Engineer: The target is a bacterial DUF3883 domain-containing protein, possibly just one domain of it. The site spans a helix near its N-terminus and neighboring strands and loops, and the binder is an antibody Fv.

Target: MQVAWAYEEALGAQVYDVSTPEKAQLAGLDQWPGFDLLSRRPSGDQRCIEVKGRRAVGDVELKDNEWAKSANLREQYWLYVVYDCASAYPRLLRVADPFATLLVRAKGGVVIAESSVFEAAEELNP

Starting design: VH: QVQLQQWGAGLLKPSETLSLTCGVYGESLNNSILSWVRQPPGKRLEWIGEITFDGETNYHPSLKSRVTISLDMSKNQFSLNLTSVTAADTAVYFCARLVIGITVIKLPWGQGTLVTVSS VL: DIQMTQSPSFVSASVGDRVTITCRASQGINSRLAWYQQKPGKAPKLVIYAADKLQSGVPSRFSGSGSGTEFTLTISSLQPEDFATYYCQHYFGYKSFGQGTKLEIK

Computed backbone of the complex, before any changes:
């Protein structure tokens, strides 16, 4: 979460930790939104960010509620994957709209192939 | 031991397009925010804009209509294009690379390029 | 647009002095504030980021403070190598620098 947060702040975003109901309320939300970070830029760009960390490269898992939220928010929902999260320079990948862009398989949630994350992050360049 | 080297034409006529390139040597561009900053002679630093390693751009509002920053990941290079230049665009131009780590931030700079726009 | 105003524009001080430079933003910038040091003919060097965090390799005599719209850079005991021009920069949304403060040694 720290690398994702610091990266968004360095880009000039106001970042809110909304990962718990208490934190969401402190950020001014009526209800807990079901993702980790809310990133707002003064330009009006807003991102609903789910952060997943892995010590090494591998498949990424979203829980049923997280996958459902990705389907509801679509282009506003972002998956940030942080690989090598124990290193000094973890590798950050930013994926918009994972519901539409990623290859998944069911497992009581979804499992996202590492290759799909790498490919989709490059292809979602606005 | 990250090094930034920059190049491009240093003398322009009014209405031409300024074009500079910055090469990043020694590391991949992962987690980078790549920026251009300029300084007119004897005046303050001016931030021009930035591009992320995954292609997101952000430009200073006063320059946004004339600025394009581009990235070539295969060459580890990024570039600045500034259209319709005037004498006010005369400055030393710097490229810079911000790298975001967990506990460490790196911010190496290029050597600077004087660009002069003739009368 | 967010205007960054530095004061003073010029400081003359002796080695060993405490020096304070102020930066004021025209609106709140949520501590997205950096301080840069620049010597003539050189690229700027980051000193402080996030208003109060010291960049790696910068001497501990440098410190930053402030929040909201008012921020300060302090050098607790001025050294000969510290004479330079100092710029604040906001990075809230886009980025913009203040006009600079030139620090010279008496």
């Amino acid at each position: 979460m720290q690398v994702a947060w610091a990266y968004e702040e360095a880009l000039g975003a106001q970042v809110y930790d909304v990962s718990t109901p208490e934190k969401a309320q402190l950020a001014g939300l009526d209800q807990w939104p079901g993702f980790d970070l809310l990133s707002r830029r003064p330009s009006g760009d807003q991102r609903c960010i789910e952060v997943k960390g892995r010590r090494a490269v591998g498949d990424v898992e979203l829980k049923d509620n997280e996958w459902a939220k990705s389907a509801n928010l679509r282009e506003q929902y972002w998956l940030y994957v942080v690989y090598d999260c124990a290193s000094a320079y973890p590798r950050l990948l930013r994926v918009a709209d994972p519901f539409a862009t990623l290859l998944v398989r069911a497992k009581g949630g979804v499992v996202i192939a590492e290759s799909s994350v790498f490919e989709a992050a490059e292809e979602l360049n606005p | 031991q990250v090094q930034l080297q920059q190049w491009g034409a240093g003398l322009l006529k009014p209405s031409e397009t300024l074009s500079l390139t910055c090469g990043v040597y020694g590391e991949s561009l992962n987690n980078s925010i790549l920026s251009w900053v300029r300084q007119p002679p004897g005046k303050r630093l001016e931030w021009i804009g930035e591009i992320t390693f995954d292609g997101e751009t952000n430009y200073h509002p006063s320059l946004k209509s004339r600025v394009t920053i581009s990235l070539d990941m295969s060459k580890n290079q990024f570039s600045l294009n500034l259209t319709s230049v005037t004498a006010a665009d005369t400055a030393v131009y710097f490229c810079a690379r911000l790298v975001i780590g967990i506990t460490v931030i790196k911010l190496p700079w290029g050597q600077g390029t004087l660009v002069t726009v003739s009368s | 647009d967010i205007q960054m105003t530095q004061s003073p524009s010029f400081v003359s001080a002796s080695v060993g002095d405490r020096v304070t430079i102020t930066c004021r933003a025209s609106q709140g910038i949520n501590s997205r504030l950096a301080w840069y040091q620049q010597k003539p003919g050189k690229a700027p060097k980051l000193v402080i980021y996030a208003a109060d965090k010291l960049q790696s390799g910068v001497p501990s005599r440098f410190s930053g403070s402030g929040s909201g719209t008012e921020f300060t850079l302090t050098i607790s005991s001025l050294q000969p190598e510290d004479f330079a021009t100092y710029y604040c920069q906001h990075y809230f949304g886009y980025k913009s620098f203040g006009q600079g403060t030139k620090l010279e040694i008496k």

Analyst: Every structure and binding effect we discuss is predicted by computation, not measured in a laboratory. Numbering is sequential along each chain, not an antibody scheme, and residues without a chain label are the target's.

The heavy chain covers helix residues A6, Y7, A10 and L11, loop residues A88 to P90, and the basic R41, R47 and R94. The light chain meets E9, A10, G12, A13 and P42. Each variant is built on the best design so far and compared with it.

Engineer: Estimate whether heavy-chain I33K with heavy-chain L98Q improves, impairs, or maintains binding.

Analyst: It likely impairs binding severely. Heavy-chain I33 rests against Y7, A10 and L11, while heavy-chain L98 only grazes A10. The variant has no reliable placement, so its contacts are unknown. Burying a charge on that nonpolar patch is a plausible cost, though either change could contribute.

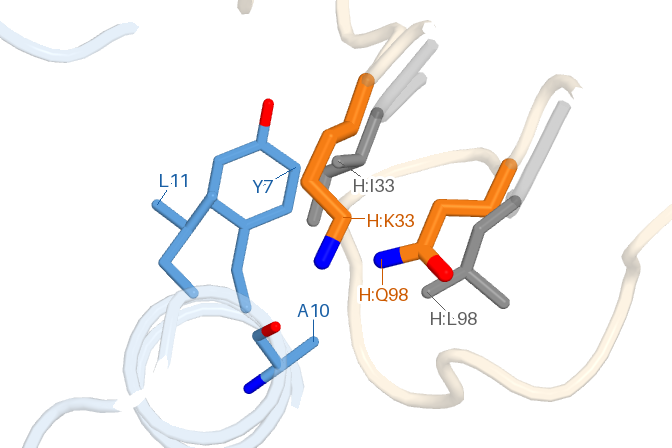
Heavy-chain I33K and L98Q are overlaid on the earlier pose, with old side chains gray, new ones orange and target Y7, A10 and L11 blue. In every panel, a dashed line is a polar contact in that particular model; a bond that most other predictions lack is treated as absent in the text.

Engineer: If we swap in heavy-chain I33P and light-chain R32N, does the binder hold on any differently?

Analyst: Yes, it is predicted to lose much of its hold, with no dependable bound arrangement. Proline may distort the heavy-chain loop facing Y7, and asparagine cannot reproduce light-chain R32's salt bridge to E9.

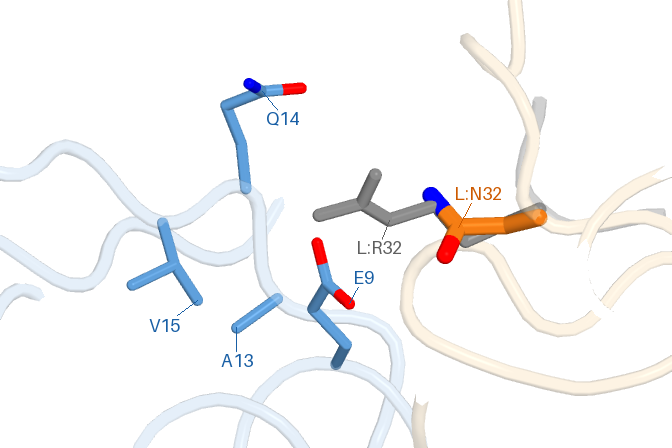
Light-chain R32N is overlaid on the earlier pose near target E9, A13, Q14 and V15.

Engineer: Do heavy-chain I102Y and K106L leave binding unchanged?

Analyst: No, predicted binding drops sharply. Heavy-chain I102 touches V3 and P90 and bonds backbone to backbone with A88, while heavy-chain K106 lies against Y89. Tyrosine may be too bulky here, but without a trustworthy pose that is a guess.

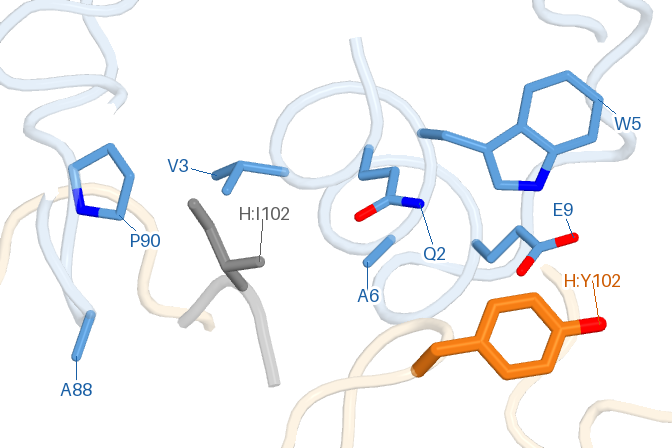
Heavy-chain I102Y is overlaid on the earlier pose near target V3, A88 and P90.

Engineer: What is your estimate for heavy-chain I100F with light-chain G93P?

Analyst: It likely impairs binding. Phenylalanine keeps A6 and Y7 and adds A10. Proline reaches P42, but it has no amide hydrogen, and glycine's backbone hydrogen bond to G12 disappears. Heavy-chain V99 also loses Y89, heavy-chain I102 loses V3, and light-chain F92 loses P42, so the losses seem to outweigh the gains.

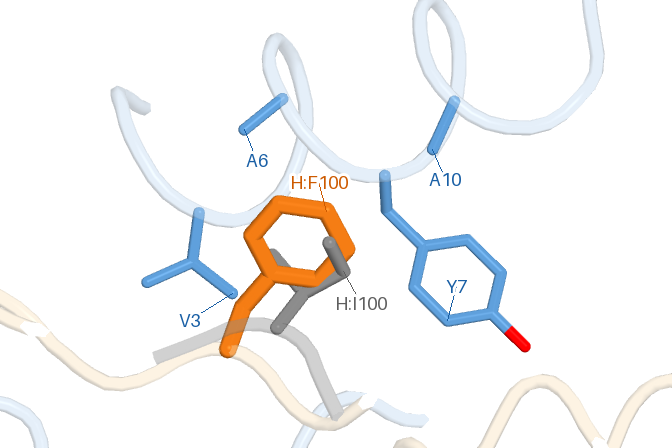
Heavy-chain I100F is shown with target V3, A6, Y7 and A10.

Engineer: With heavy-chain D54L and light-chain R32Y, does the binder hold on differently?

Analyst: Yes, its modelled hold is far weaker, and it cannot be placed with confidence. The old side chains form salt bridges with R94 and E9, respectively. Both replacements are uncharged, so this may remove too much charge pairing at once.

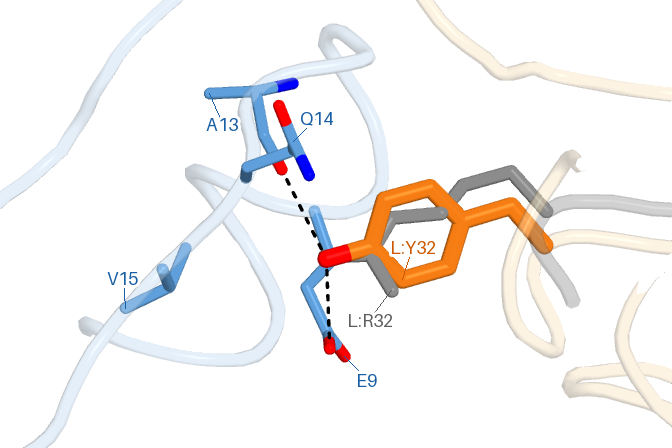
Light-chain R32Y is shown with target E9, A13, Q14 and V15.

Engineer: Do light-chain R32L and F92Y leave binding unchanged?

Analyst: No, predicted binding goes up, and both changes carry forward. Leucine gives up arginine's salt bridge to E9 and hydrogen bond to the A13 backbone, settling against E9 and G12. Tyrosine keeps phenylalanine's contact with P42. Light-chain Y91 gains A10, while heavy-chain I102 loses V3. Close packing may suit this end of the helix better than a salt bridge, but neither change is isolated.

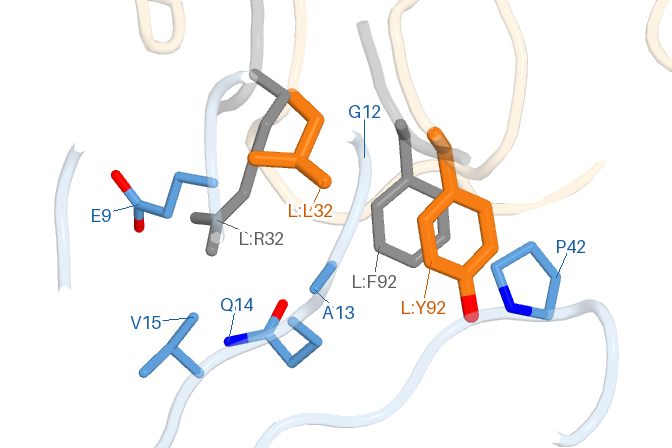
Light-chain R32L and F92Y are shown with target E9, G12, A13 and P42.

Engineer: Estimate the effect of heavy-chain I33V with light-chain L32I.

Analyst: It likely impairs binding. Valine, one carbon smaller, keeps Y7 and L11 but loses A10. Isoleucine only brushes G12, A13 and Q14, where leucine sits against E9 and G12. Light-chain Y91 loses its own contact with E9, although heavy-chain D54 gains L124. Shape appears to matter even among similar hydrophobic residues.

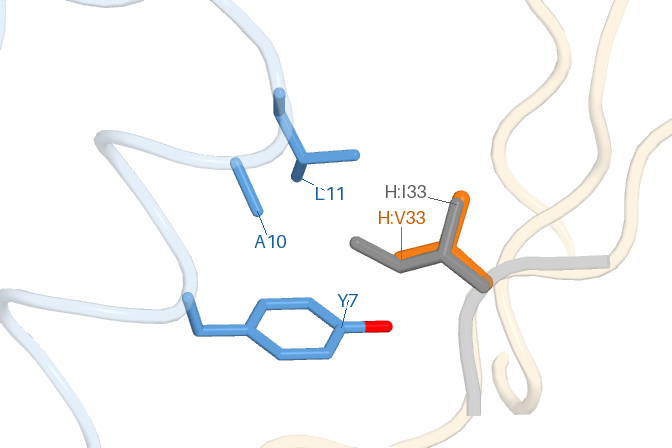
Heavy-chain I33V is shown with target Y7, A10 and L11.

Engineer: If we swap in heavy-chain T52K and I102V, does the hold change?

Analyst: Yes, it is expected to weaken greatly, and no reliable pose emerges. Heavy-chain T52 touches Y7 and L11 and hydrogen-bonds to R94, which could repel a lysine. Valine may also reach P90 less well than isoleucine.

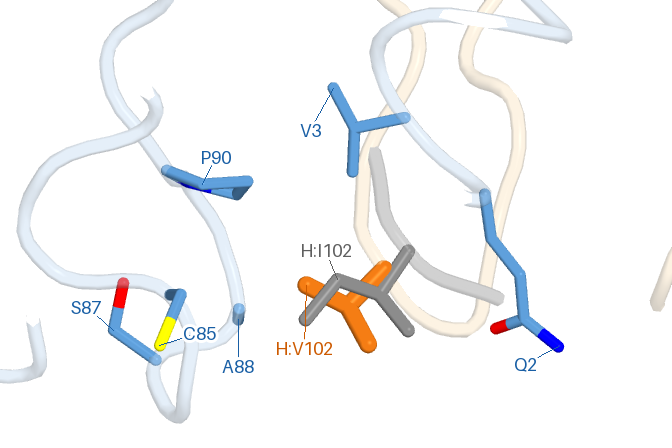
Heavy-chain I102V is shown with target S87, A88 and P90.

Engineer: Do heavy-chain D54F and L98A leave binding unchanged?

Analyst: No, computed binding goes down. Phenylalanine contacts Y7, R94, E122 and E123, but aspartate's salt bridge to R94 goes, as does heavy-chain T52's hydrogen bond to it. Alanine loses leucine's faint touch on A10. Extra packing may be a poor substitute for polar partners around that arginine.

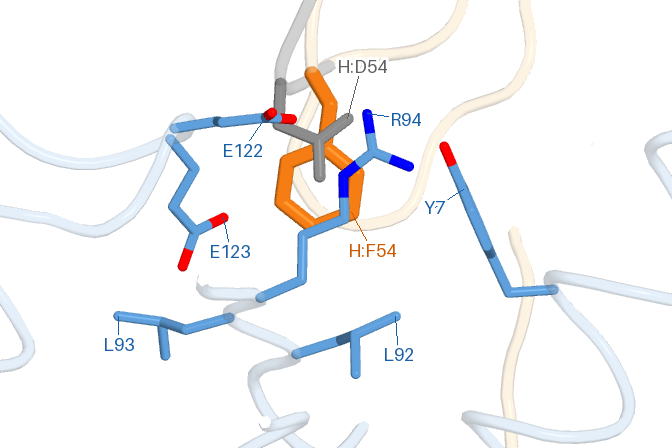
Heavy-chain D54F is shown with target Y7, R94, E122 and E123.

Engineer: Would heavy-chain K106Q with light-chain G93L improve, impair, or maintain binding?

Analyst: It likely impairs it. Leucine retains the backbone bond to G12 and adds P42. However, glutamine drops lysine's contact with Y89, and heavy-chain V99 leaves that ring too. Uncovering Y89 is a plausible cause.

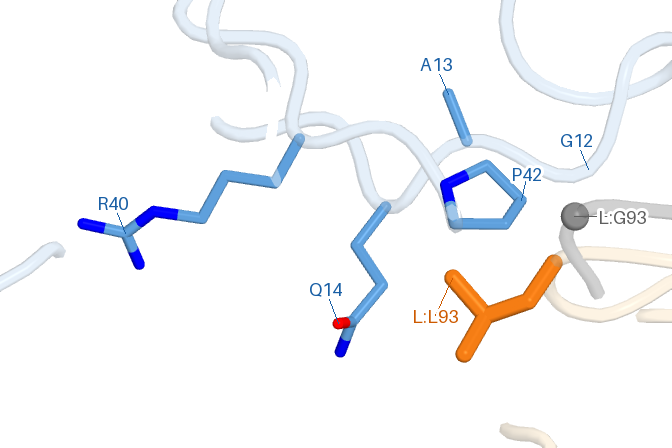
Light-chain G93L is shown with target G12, A13 and P42.

Engineer: Does swapping in heavy-chain N30D and light-chain Y91W alter the hold?

Analyst: Not really; the prediction is about the same, and neither change is kept. Aspartate sits more firmly against R91 than asparagine does, while tryptophan keeps tyrosine's contact with A10 but loses E9. The effects may cancel, or both may be small.

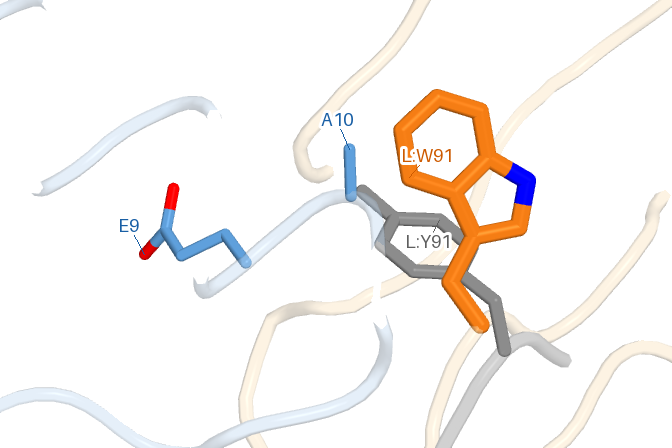
Light-chain Y91W is shown with target E9 and A10.

Engineer: Do heavy-chain V104M and light-chain Y92T leave binding unchanged?

Analyst: No, predicted binding falls. Methionine, like valine, only skims Y89. Threonine makes just glancing contact with G12 and P42, whereas tyrosine lies against P42. Aromatic rings often pair well with proline, so losing that ring is the likelier explanation.

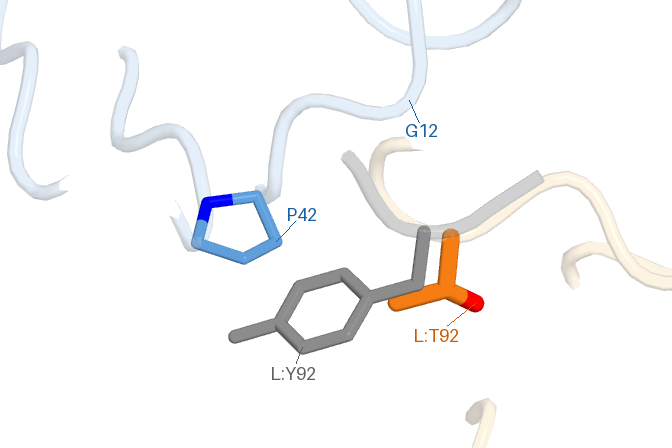
Light-chain Y92T is shown with target G12 and P42.

Engineer: Estimate how heavy-chain T52W with light-chain Y91N affects binding.

Analyst: It likely impairs binding. Tryptophan covers Y7, A10, L11 and R94 without threonine's hydrogen bond to R94. Despite some gains nearby, heavy-chain I33 loses A10 and L11, which suggests crowding. Asparagine trades tyrosine's packing against E9 and A10 for hydrogen bonds to their backbones.

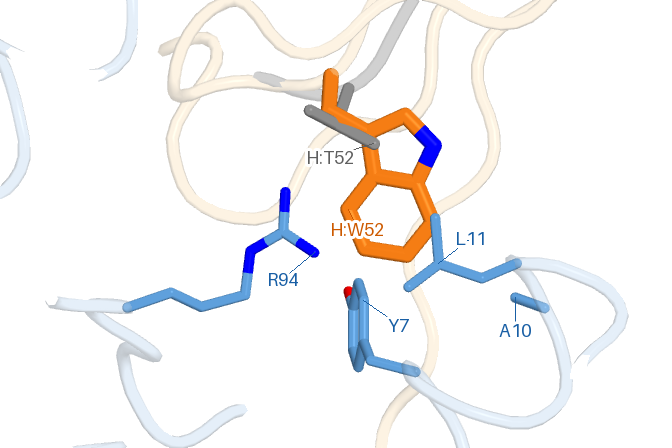
Heavy-chain T52W is shown with target Y7, A10, L11 and R94.

Engineer: If we swap in heavy-chain F53Y and I102L, does the binder hold on any differently?

Analyst: Yes, it is predicted to hold on better, and this becomes the best design so far. Tyrosine stays against Y7 and adds a hydrogen bond to the L92 backbone, presumably through its hydroxyl. Leucine preserves the A88 backbone bond and P90 contact while also nestling against S87 and A88. Heavy-chain D54 gains L124. Either change could supply the benefit, since each extends an existing fit.

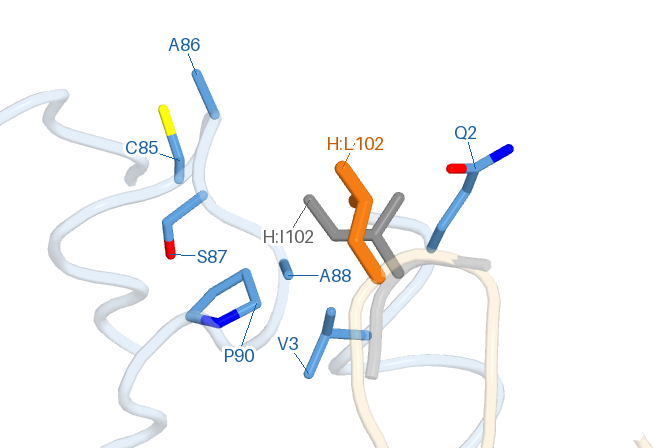
Heavy-chain I102L is shown with target S87, A88 and P90.

Engineer: Do heavy-chain N30S and light-chain L32R leave binding unchanged?

Analyst: No, modelled binding goes down. Serine loses asparagine's contact with R91. Arginine restores the E9 salt bridge and A13 hydrogen bond but gives up G12. Light-chain N30 also loses packing against Q14, and heavy-chain D54 leaves L124. This fits a preference for leucine at light-chain position 32, though a second change again prevents a clean conclusion.

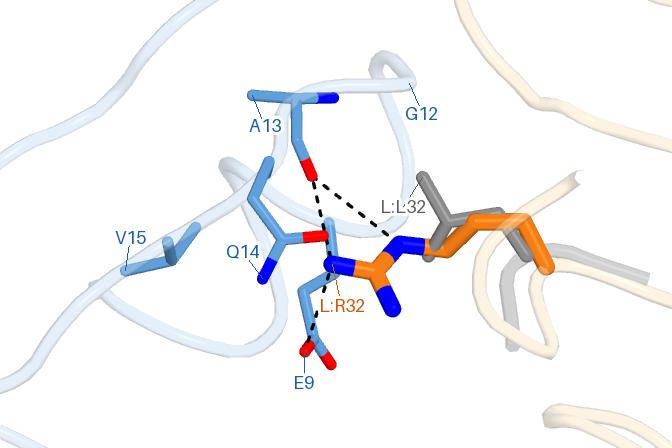
Light-chain L32R is shown with target E9, G12, A13 and Q14.

Engineer: Which design is best overall?

Analyst: The one carrying heavy-chain F53Y and I102L with light-chain R32L and F92Y. It is predicted to bind better than the start, with moderate confidence in its interface.

Final design: VH: QVQLQQWGAGLLKPSETLSLTCGVYGESLNNSILSWVRQPPGKRLEWIGEITYDGETNYHPSLKSRVTISLDMSKNQFSLNLTSVTAADTAVYFCARLVIGLTVIKLPWGQGTLVTVSS VL: DIQMTQSPSFVSASVGDRVTITCRASQGINSLLAWYQQKPGKAPKLVIYAADKLQSGVPSRFSGSGSGTEFTLTISSLQPEDFATYYCQHYYGYKSFGQGTKLEIK

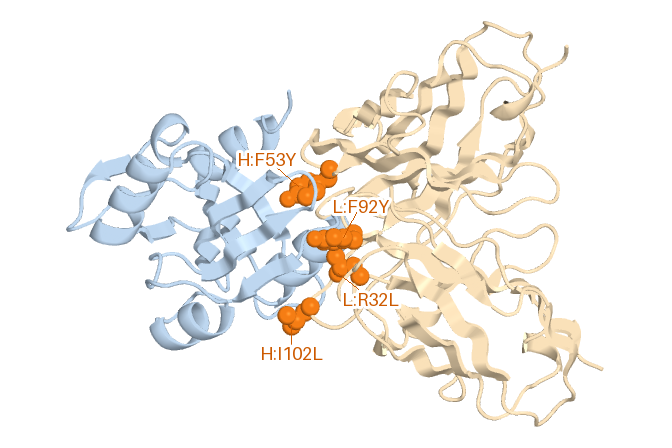
The final complex shows the target in pale blue, the binder in pale orange, and side chains that differ from the start as orange spheres.

Engineer: What does this target want from a binder?

Analyst: The changes come in pairs, so single-position preferences are inferences. On the helix, the predictions favor closely fitted nonpolar side chains: heavy-chain I33 against Y7, A10 and L11, heavy-chain I100 against A6 and Y7, and light-chain L32 by E9 and G12. They favor aromatic rings at heavy-chain position 53 on Y7, light-chain position 91 on A10, and light-chain position 92 on P42.

Around R94, they favor small, polar heavy-chain T52 and acidic heavy-chain D54. Heavy-chain E56 bridges to R41, R47 and R94, though it is never varied. At the target loops, they favor heavy-chain L102 along S87, A88 and P90, heavy-chain V99 and K106 on Y89, and light-chain G93 bonded to G12.

They argue against lysine or proline at heavy-chain position 33, lysine or great bulk at heavy-chain position 52, and hydrophobic replacements for heavy-chain D54. Variants that add contacts while disturbing those at Y89, R94 or the helix face are predicted to bind less well.